Side-chain swaps in an antibody Fv against HigA

The target is an addiction module antidote protein of the HigA family: MKMYNPPHPGEVLQELYLQPLGLTVTETADALGVSHQILSAIIEGCYSITPDIAMRLSKAFSTNPTVWLGMEQDYDLWQVKQRLDLSEVRVLRDSESEFMASF

The starting Fv, its heavy (H:) and light (L:) chains each numbered sequentially: VH: QVQLQQSGPRLVRPSQTLSLTCAISGDSVSSLEIGWSWIRQSPSRGLEWLGRTHYISQWINDYAVSVKSRITVNPDTSRNQFTLQLNSVTPEDTALYYCARLFALYVPFDIWGQGTLVTVSS VL: QSALTQPASVSGSPGQSITISCTGTSSNMGGKYRISWYQQHPDKAPKVLLYEVSPRASGVSSRFSGSKSGNTASLTISGLQAEDQADYHCSSGRMTNPGVFGGGTKLTVL

Predicted starting complex, target first:
């Protein structure tokens, strides 16, 4: 089974952390020390998990920051794959295995 | 090749606790973005998701509303398995119980155990 | 009683195409819900055929295809074969509610 249409990490945050713990966006934004607007945008999938935000989430929820950044990477690569045309990109070193494994 | 092997008693008396175990081979119970789930099947209700445990740097459990007050799903990293505990059973809990792997924490259930028919009867 | 409605049975002759429907509501098939289809032969565990509406699981024949319109998902089996005789289950799921199932459809190959 290969990854297909991975969720934005904001969806994971809302559904697997905030909702089960009974936390509002306002409470969580306050605890993270970020604006309500930024956290809402993350949850709606309109704003990326930055390294700064990943560190704050990791402290607040006792997670590893690479979990949040990894989910953001999976989401971003999927979204780019749906629209990006790579025909203009020149091959400068002929080593295919790493790139093809990503797609 | 991931396999799920179930074990546990097949007859349980009303008001007792139903306990089942699912042993995992070819994968780790602590694999990221994997939900280890229990699903049951009966003629009257069909397939019914009961709950899961999953690891995202910490253990998180989610349960179906219909059984939330009676269910526990526990991981066991030392034995690479997870368990179902359903308290205060009634004959309506009689069903074929499956453990299943939930890929990427949402859909699909891509690997299933062999099934255990549990009868709740006095 | 099932949250998703499937026909109780469908039948077809070898070589024909058949379609199994699965209908829910916006509250269990809309938004963040993702659709899967499972095949279950007698005395066997279900086996995933399709996920996210149309992608096929590894090793699943291209004779199986899926689609969704509104709150109705469809599984189509083309070139029907004897081994396709089984029960078919649709499911809809999201992270906090990953297993909303239909009542199942018994497919008979005539």
């Amino acid at each position: 089974m290969k990854m297909y249409n991975p969720p934005h990490p904001g969806e994971v945050l809302q559904e697997l952390y905030l909702q089960p713990l009974g936390l509002t966006v306002t409470e969580t934004a306050d605890a993270l020390g970020v604006s309500h607007q930024i956290l809402s945008a993350i949850i709606e999938g309109c704003y990326s998990i930055t390294p700064d935000i990943a560190m704050r989430l990791s402290k607040a929820f006792s997670t590893n920051p690479t979990v949040w950044l990894g989910m953001e990477q999976d989401y971003d690569l999927w979204q780019v794959k749906q629209r990006l045309d790579l025909s203009e990109v020149r091959v400068l070193r002929d080593s295919e295995s790493e790139f093809m494994a990503s797609f | 090749q991931v396999q799920l092997q179930q074990s546990g008693p097949r007859l349980v008396r009303p008001s007792q606790t139903l306990s089942l175990t699912c042993a995992i081979s070819g994968d780790s119970v602590s694999s990221l973005e994997i939900g280890w789930s229990w699903i049951r099947q009966s003629p009257s209700r069909g397939l019914e998701w009961l709950g899961r445990t999953h690891y995202i740097s910490q253990w998180i459990n989610d349960y179906a509303v219909s059984v939330k007050s009676r269910i526990t799903v526990n991981p066991d990293t030392s034995r690479n398995q997870f368990t179902l505990q359903l308290n205060s059973v009634t004959p309506e809990d009689t069903a074929l119980y499956y453990c299943a792997r939930l890929f990427a924490l949402y859909v699909p259930f891509d690997i299933w155990g062999q099934g255990t028919l549990v009868t709740v009867s006095s | 009683q099932s949250a998703l409605t499937q026909p109780a049975s469908v039948s077809g002759s070898p070589g024909q195409s058949i379609t199994i429907s699965c209908t829910g509501t916006s509250s269990n098939m809309g938004g963040k819900y993702r659709i899967s289809w499972y095949q279950q032969h007698p005395d066997k565990a279900p086996k995933v055929l399709l996920y996210e509406v149309s992608p096929r699981a590894s090793g699943v024949s291209s004779r199986f295809s899926g689609s969704k319109s509104g709150n109705t998902a469809s599984l189509t089996i083309s070139g029907l074969q004897a081994e396709d005789q089984a029960d078919y289950h649709c499911s809809s799921g999201r992270m906090t509610n990953p297993g909303v199932f239909g009542g199942g459809t018994k497919l008979t190959v005539l």

Every structure and every change in binding described here is a computed prediction, not a measurement.

Round 1. What do L:M95S and L:T96H do to the interaction with the target? Prediction: They loosen it greatly. In CDR-L3, L:Met95 lies against the target's Pro7, Glu11, Val12, Glu15 and Leu16, while L:Thr96 hydrogen-bonds to Glu15. The variant cannot be placed reliably, so its contacts are unknown. Serine is probably too short and polar to cover that patch, and histidine may be too bulky beside Glu15. The starting Fv remains the working design.

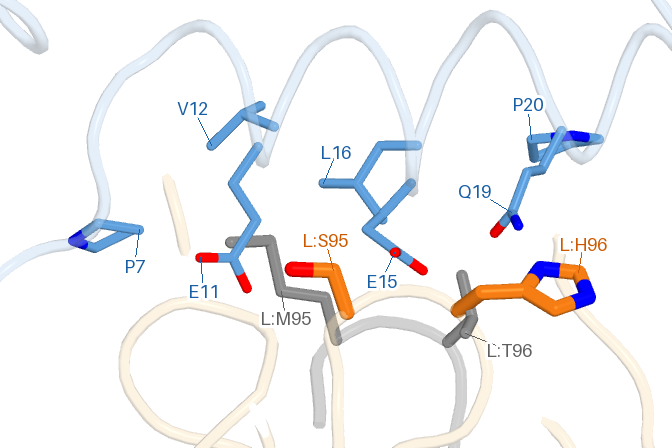
L:M95S and L:T96H near the target's Pro7, Val12, Glu15 and Leu16, with old side chains gray, new ones orange and target residues blue. Dashes in these pictures mark polar contacts in a single prediction; the description keeps to bonds found in a majority of the models.

Round 2. Weaker or stronger: the binder with H:F103D and L:M95L? Prediction: Weaker. H:Phe103, in CDR-H3, rests on the target's Met1, Lys2 and Met3. Aspartate replaces its ring with a small charged group, while leucine keeps L:95 hydrophobic but changes its shape. With no dependable model of the new complex, we cannot assign the loss to either swap.

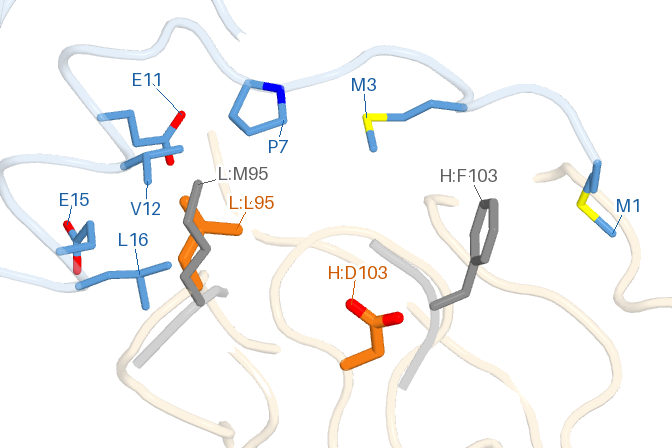
L:M95L and H:F103D with the target's Met1, Met3, Pro7, Val12 and Leu16.

Round 3. Could H:S57T and H:P108A boost binding to the target? Prediction: No, they likely reduce it. H:Ser57, in CDR-H2, touches the target's Thr63 and hydrogen-bonds to the backbone of Asn64, whereas H:Pro108, in CDR-H3, only grazes Met1. Threonine's extra methyl might crowd the first site, or alanine might make CDR-H3 more flexible, but the variant's position is uncertain.

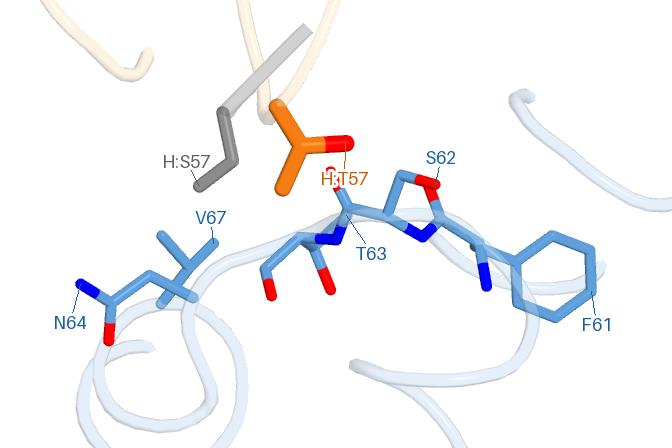
H:S57T, laid onto the earlier design's pose, beside the target's Ser62, Thr63 and Asn64.

Round 4. Do H:D110F and L:R94H damage binding to the target? Prediction: They do; binding suffers. H:Asp110, in CDR-H3, contacts the target's Met1, and L:Arg94, in CDR-L3, forms a salt bridge with Glu15. No clear binding arrangement emerges afterward. Histidine, shorter and mostly neutral, is unlikely to keep the bridge, though the bulky phenylalanine could also contribute.

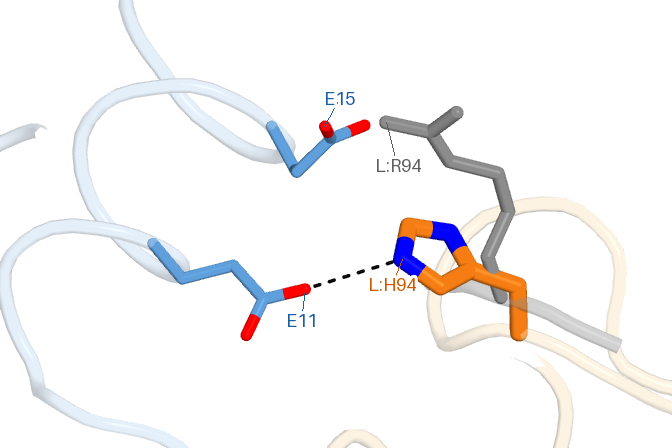
L:R94H beside the target's Glu11 and Glu15.

Round 5. Does the Fv bind the target better with H:Q58V and L:R94Y? Prediction: No, worse. H:Gln58, in CDR-H2, only brushes the target's Tyr17, Phe61 and Ser62, so valine has little direct contact to disturb. Tyrosine at L:94 removes the positive charge paired with Glu15. That seems the likelier cost, although the new contacts are unresolved.

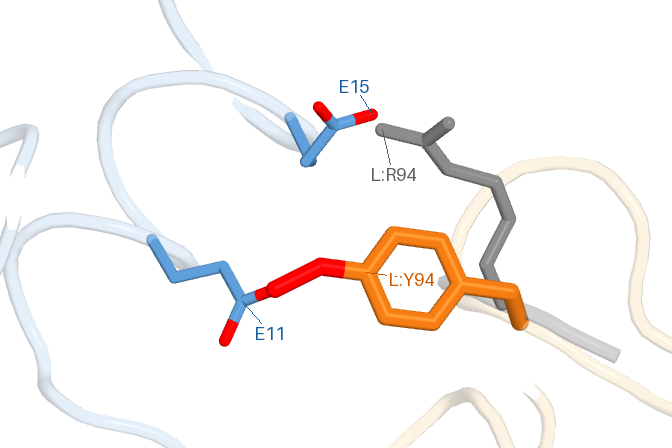
L:R94Y with the target's Glu11 and Glu15.

Round 6. Which direction does affinity move with H:S57F and H:F103K? Prediction: Sharply downward. A large ring replaces the small serine that bonds to the target's Asn64 backbone, and a positive charge replaces the ring lying against Lys2. A lost hydrogen bond, crowding and repulsion between lysines are all plausible, but there is no trustworthy structure to decide among them.

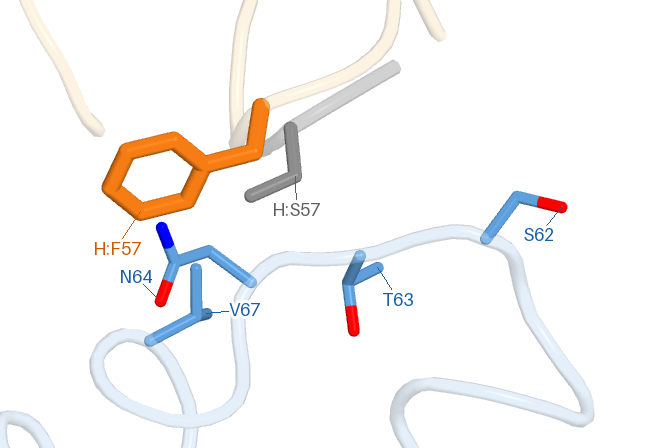
H:S57F near the target's Ser62, Thr63, Asn64 and Val67.

Round 7. What do H:P108Q and L:R94G do to the interaction? Prediction: They loosen it. Glycine has no side chain to reach the target's Glu15, and giving up the proline near Met1 may relax CDR-H3. How this variant docks is unclear. Histidine, tyrosine and glycine at L:94 have now all accompanied losses, which suggests that the salt bridge matters, though each comes with a second swap.

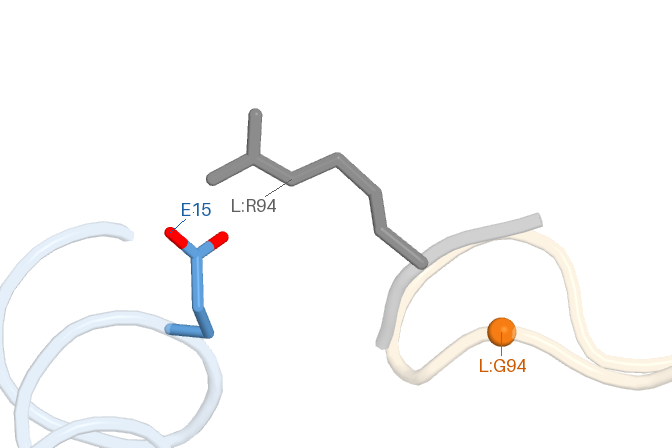
L:R94G beside the target's Glu15.

Round 8. Is binding weaker or stronger with H:F103D and L:M95A? Prediction: Much weaker. There is no reliable view of the new interface, but round 2 offers a comparison: the same aspartate, with leucine at L:95, fares less badly. The difference points to side-chain size, presumably because alanine covers far less of the target's Pro7, Val12 and Leu16.

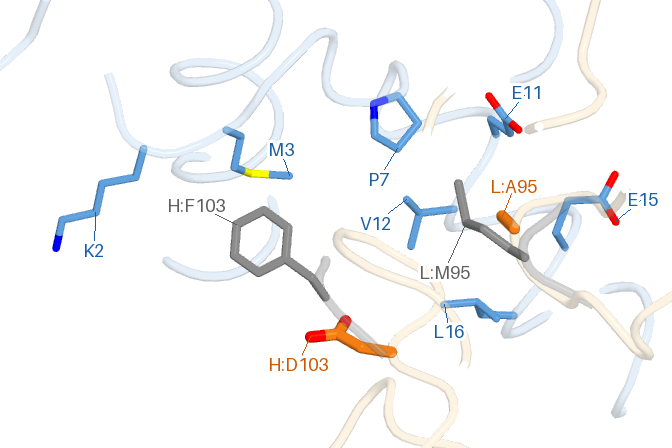
L:M95A and H:F103D with the target's Lys2, Met3, Pro7, Val12 and Leu16.

Round 9. Could H:I56V and H:F103M strengthen the hold on the target? Prediction: No, they likely weaken it. H:Ile56, in CDR-H2, hydrogen-bonds through its backbone to the target's Tyr17, something valine could also do. Methionine keeps H:103 hydrophobic where it faces Met1 and Met3. The old contacts do not explain the loss, and the new ones are undetermined.

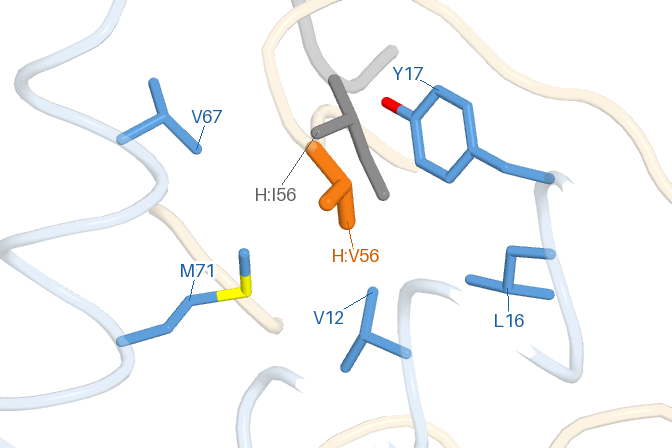
H:I56V near the target's Leu16, Tyr17, Val67 and Met71.

Round 10. Do H:Q58K and L:K32N harm binding? Prediction: They do; binding suffers. L:Lys32, in CDR-L1, leans on the target's Glu11, and asparagine gives up both reach and a complementary charge. Lysine at H:58 meanwhile puts a charge near the target's aromatic Tyr17 and Phe61. Either could hurt, and the modelled complex is too uncertain to say which.

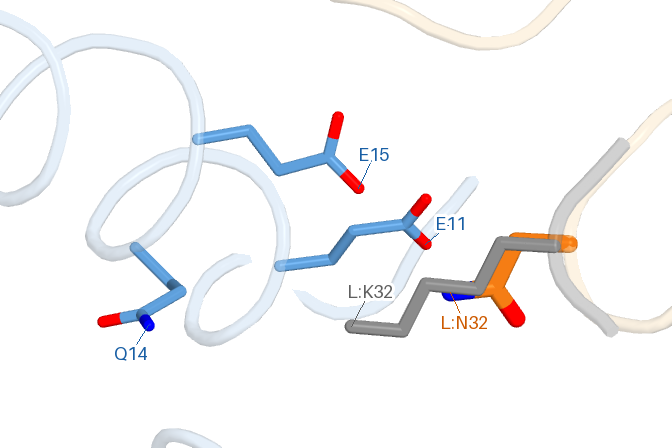
L:K32N with the target's Glu11, Gln14 and Glu15.

Round 11. Does the Fv bind better with L:R34E and L:T96K? Prediction: No, far worse. L:Arg34, in CDR-L1, sits just within reach of the target's Asn5 and Pro7, and reversing its charge may be unfavorable with Glu11 nearby. Lysine at L:96 might seem suited to Glu15, but it replaces a compact hydroxyl side chain at a position already bonded there. Both readings are tentative, since the variant has no convincing placement.

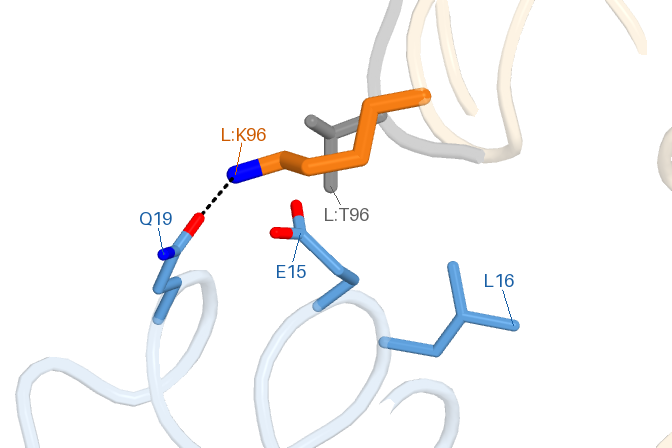
L:T96K beside the target's Glu15, Leu16 and Gln19.

Round 12. Which way does affinity move with H:H54I and L:M95L? Prediction: Nowhere much; it stays about level. Leucine keeps methionine's contacts with the target's Pro7, Glu11, Val12, Glu15 and Leu16. In CDR-H2, H:Ile54 loses histidine's contact with Leu16, but H:Ile60 now reaches that residue, and H:Tyr106 adds the target's Met3 and Pro6. Gains and losses may cancel. The working design is still the starting Fv.

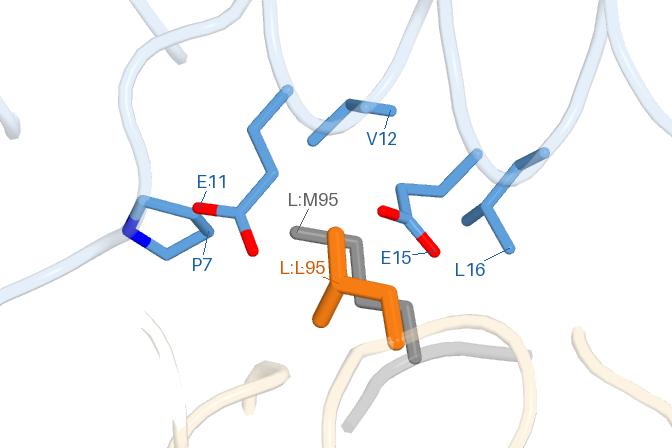
L:M95L with the target's Pro7, Glu11, Val12, Glu15 and Leu16.

Round 13. What do L:P55Q and L:T96S do to the interaction? Prediction: They tighten it greatly. In CDR-L2, L:Pro55 simply rests against the target's Tyr4, whereas glutamine keeps that contact and adds a hydrogen bond. L:Ser96 preserves threonine's packing and hydrogen bonds with Glu15, so the methyl group appears dispensable. The new bond is a plausible source of the gain, but neither swap is tested alone. Both enter the working design.

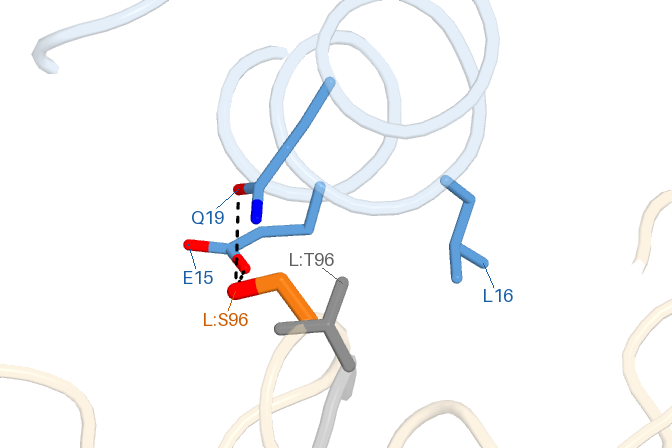
L:T96S beside the target's Glu15, Leu16 and Gln19.

Round 14. Weaker or stronger: the working design with H:E33F and H:P108Y? Prediction: Much stronger. H:Glu33, in CDR-H1, hardly reaches the target's Val67, and in the starting model it lies near the like-charged Asp74. Phenylalanine settles among Val12, Leu16, Tyr17, Val67 and Met71, a largely hydrophobic surface suited to an aromatic ring. H:Tyr108 loses proline's contact with Met1 and finds no consistent partner. Elsewhere, H:Leu32 meets Val67, H:Phe103 and L:Tyr51 leave Met1, and L:Arg34 trades a bond to the Asn5 backbone for a salt bridge with Glu11. Burying the ring is the likeliest explanation, though its effect is not isolated. Both swaps are carried forward.

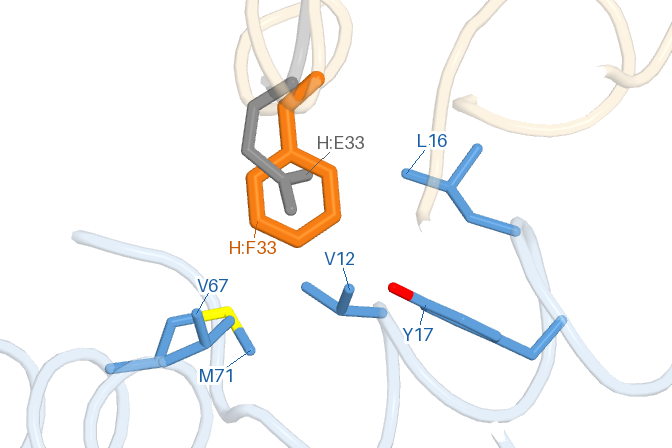
H:E33F with the target's Val12, Leu16, Tyr17, Val67 and Met71.

Round 15. Could H:H54Y and H:F103D boost binding? Prediction: Yes, they likely do. H:His54 by now only skims the target's Leu16, while the longer tyrosine lies against it and hydrogen-bonds to its backbone. H:Phe103 no longer has a lasting contact, and aspartate there forms a salt bridge with Lys2. H:Tyr106 shifts from Met3 to Lys2 and Asn5, bonding to the Lys2 backbone, while L:Arg34 loses its bridge to Glu11 and L:Ser96 a bond to Gln19. H:F103D accompanies losses in rounds 2 and 8, but there L:Met95 changes too, and the ring still has contacts to lose, so context may explain the difference. Both swaps join the working design.

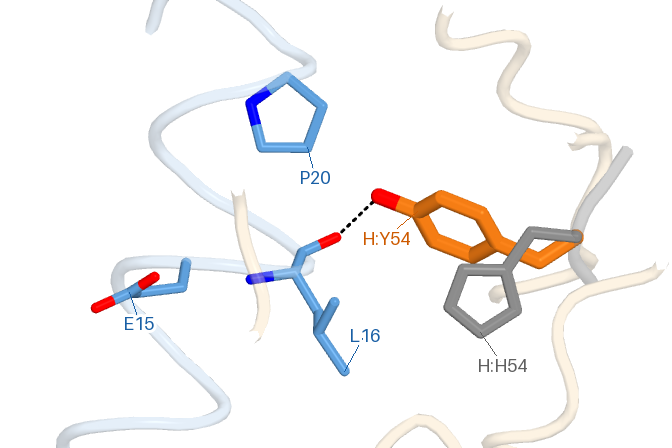
H:H54Y near the target's Glu15, Leu16 and Pro20.

Round 16. Do H:S57I and L:K32R damage binding? Prediction: They don't; binding is about stable. H:Ser57 now touches the target's Ser62 and bonds to the backbone of Phe61, whereas isoleucine just leans on Phe61. L:Arg32 keeps lysine's contact with Glu11 and adds a salt bridge to Glu15, plus hydrogen bonds to Gln14 and the Ile43 backbone. H:Ile56 reaches Leu21, and L:Arg34 exchanges an Asn5 backbone bond for a bridge to Glu11. The lost bonds may offset the new ones, and neither swap is kept.

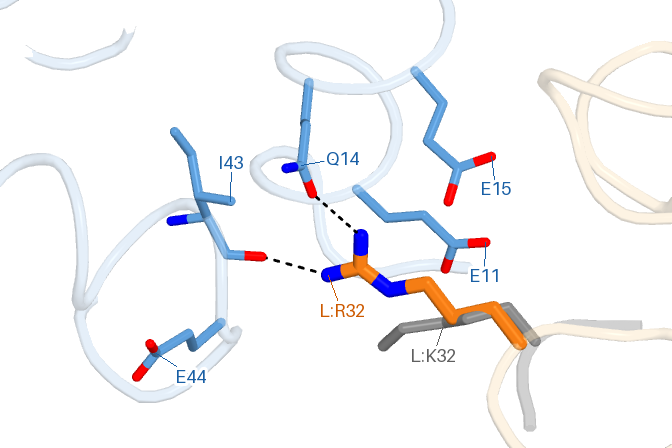
L:K32R with the target's Glu11, Gln14, Glu15 and Ile43.

The best design overall is the working design from round 15, predicted to bind far better than the start. It carries H:E33F, H:H54Y, H:F103D, H:P108Y, L:P55Q and L:T96S: VH: QVQLQQSGPRLVRPSQTLSLTCAISGDSVSSLFIGWSWIRQSPSRGLEWLGRTYYISQWINDYAVSVKSRITVNPDTSRNQFTLQLNSVTPEDTALYYCARLDALYVYFDIWGQGTLVTVSS VL: QSALTQPASVSGSPGQSITISCTGTSSNMGGKYRISWYQQHPDKAPKVLLYEVSQRASGVSSRFSGSKSGNTASLTISGLQAEDQADYHCSSGRMSNPGVFGGGTKLTVL

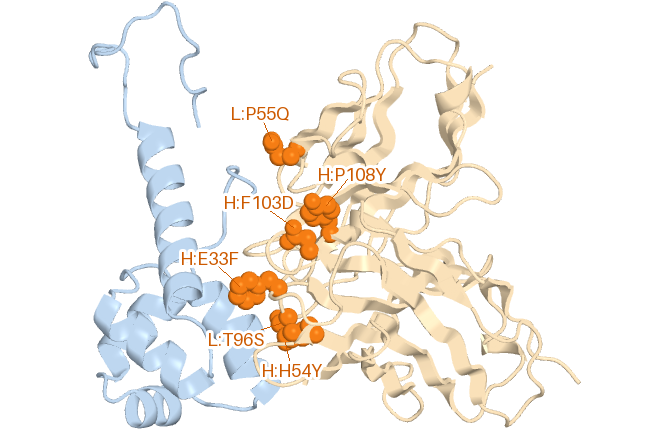
The whole final complex, with the target pale blue, the binder pale orange and the side chains that differ from the start as orange spheres.

What, then, does this target want from a binder? The predictions favor substantial hydrophobic side chains on its helical face. H:Phe33 fills the patch around the target's Val12, Leu16, Tyr17, Val67 and Met71, with H:Tyr54 adding contact and a backbone bond at Leu16. L:Met95 covers the adjoining surface toward Pro7, where leucine can make the same contacts. H:Leu32, H:Ile56, H:Ile60 and H:Leu105 extend this nonpolar cover.

Around it, the predictions favor matched charges and well-placed hydrogen bonds: L:Lys32 and L:Arg94 facing the target's Glu11 and Glu15, a small hydroxyl residue at L:96 beside Glu15, and serine at H:57 by the Phe61 backbone. Along the target's N-terminal loop, H:Asp103 pairs with Lys2, which H:Tyr108 also hydrogen-bonds in the final model. H:Tyr106 bonds to the backbone of Lys2 and Tyr4, and L:Glu52 to Asn5. L:Gln55 stays against Tyr4, though its hydrogen bond is absent from that model.

The predictions argue against shrinking L:95, removing the charge at L:94, putting a large side chain at L:96 or leaving an acid at H:33. Because the swaps come in pairs, these preferences are mostly inferences, and as H:103 suggests, a side chain's value can depend on the rest of the interface.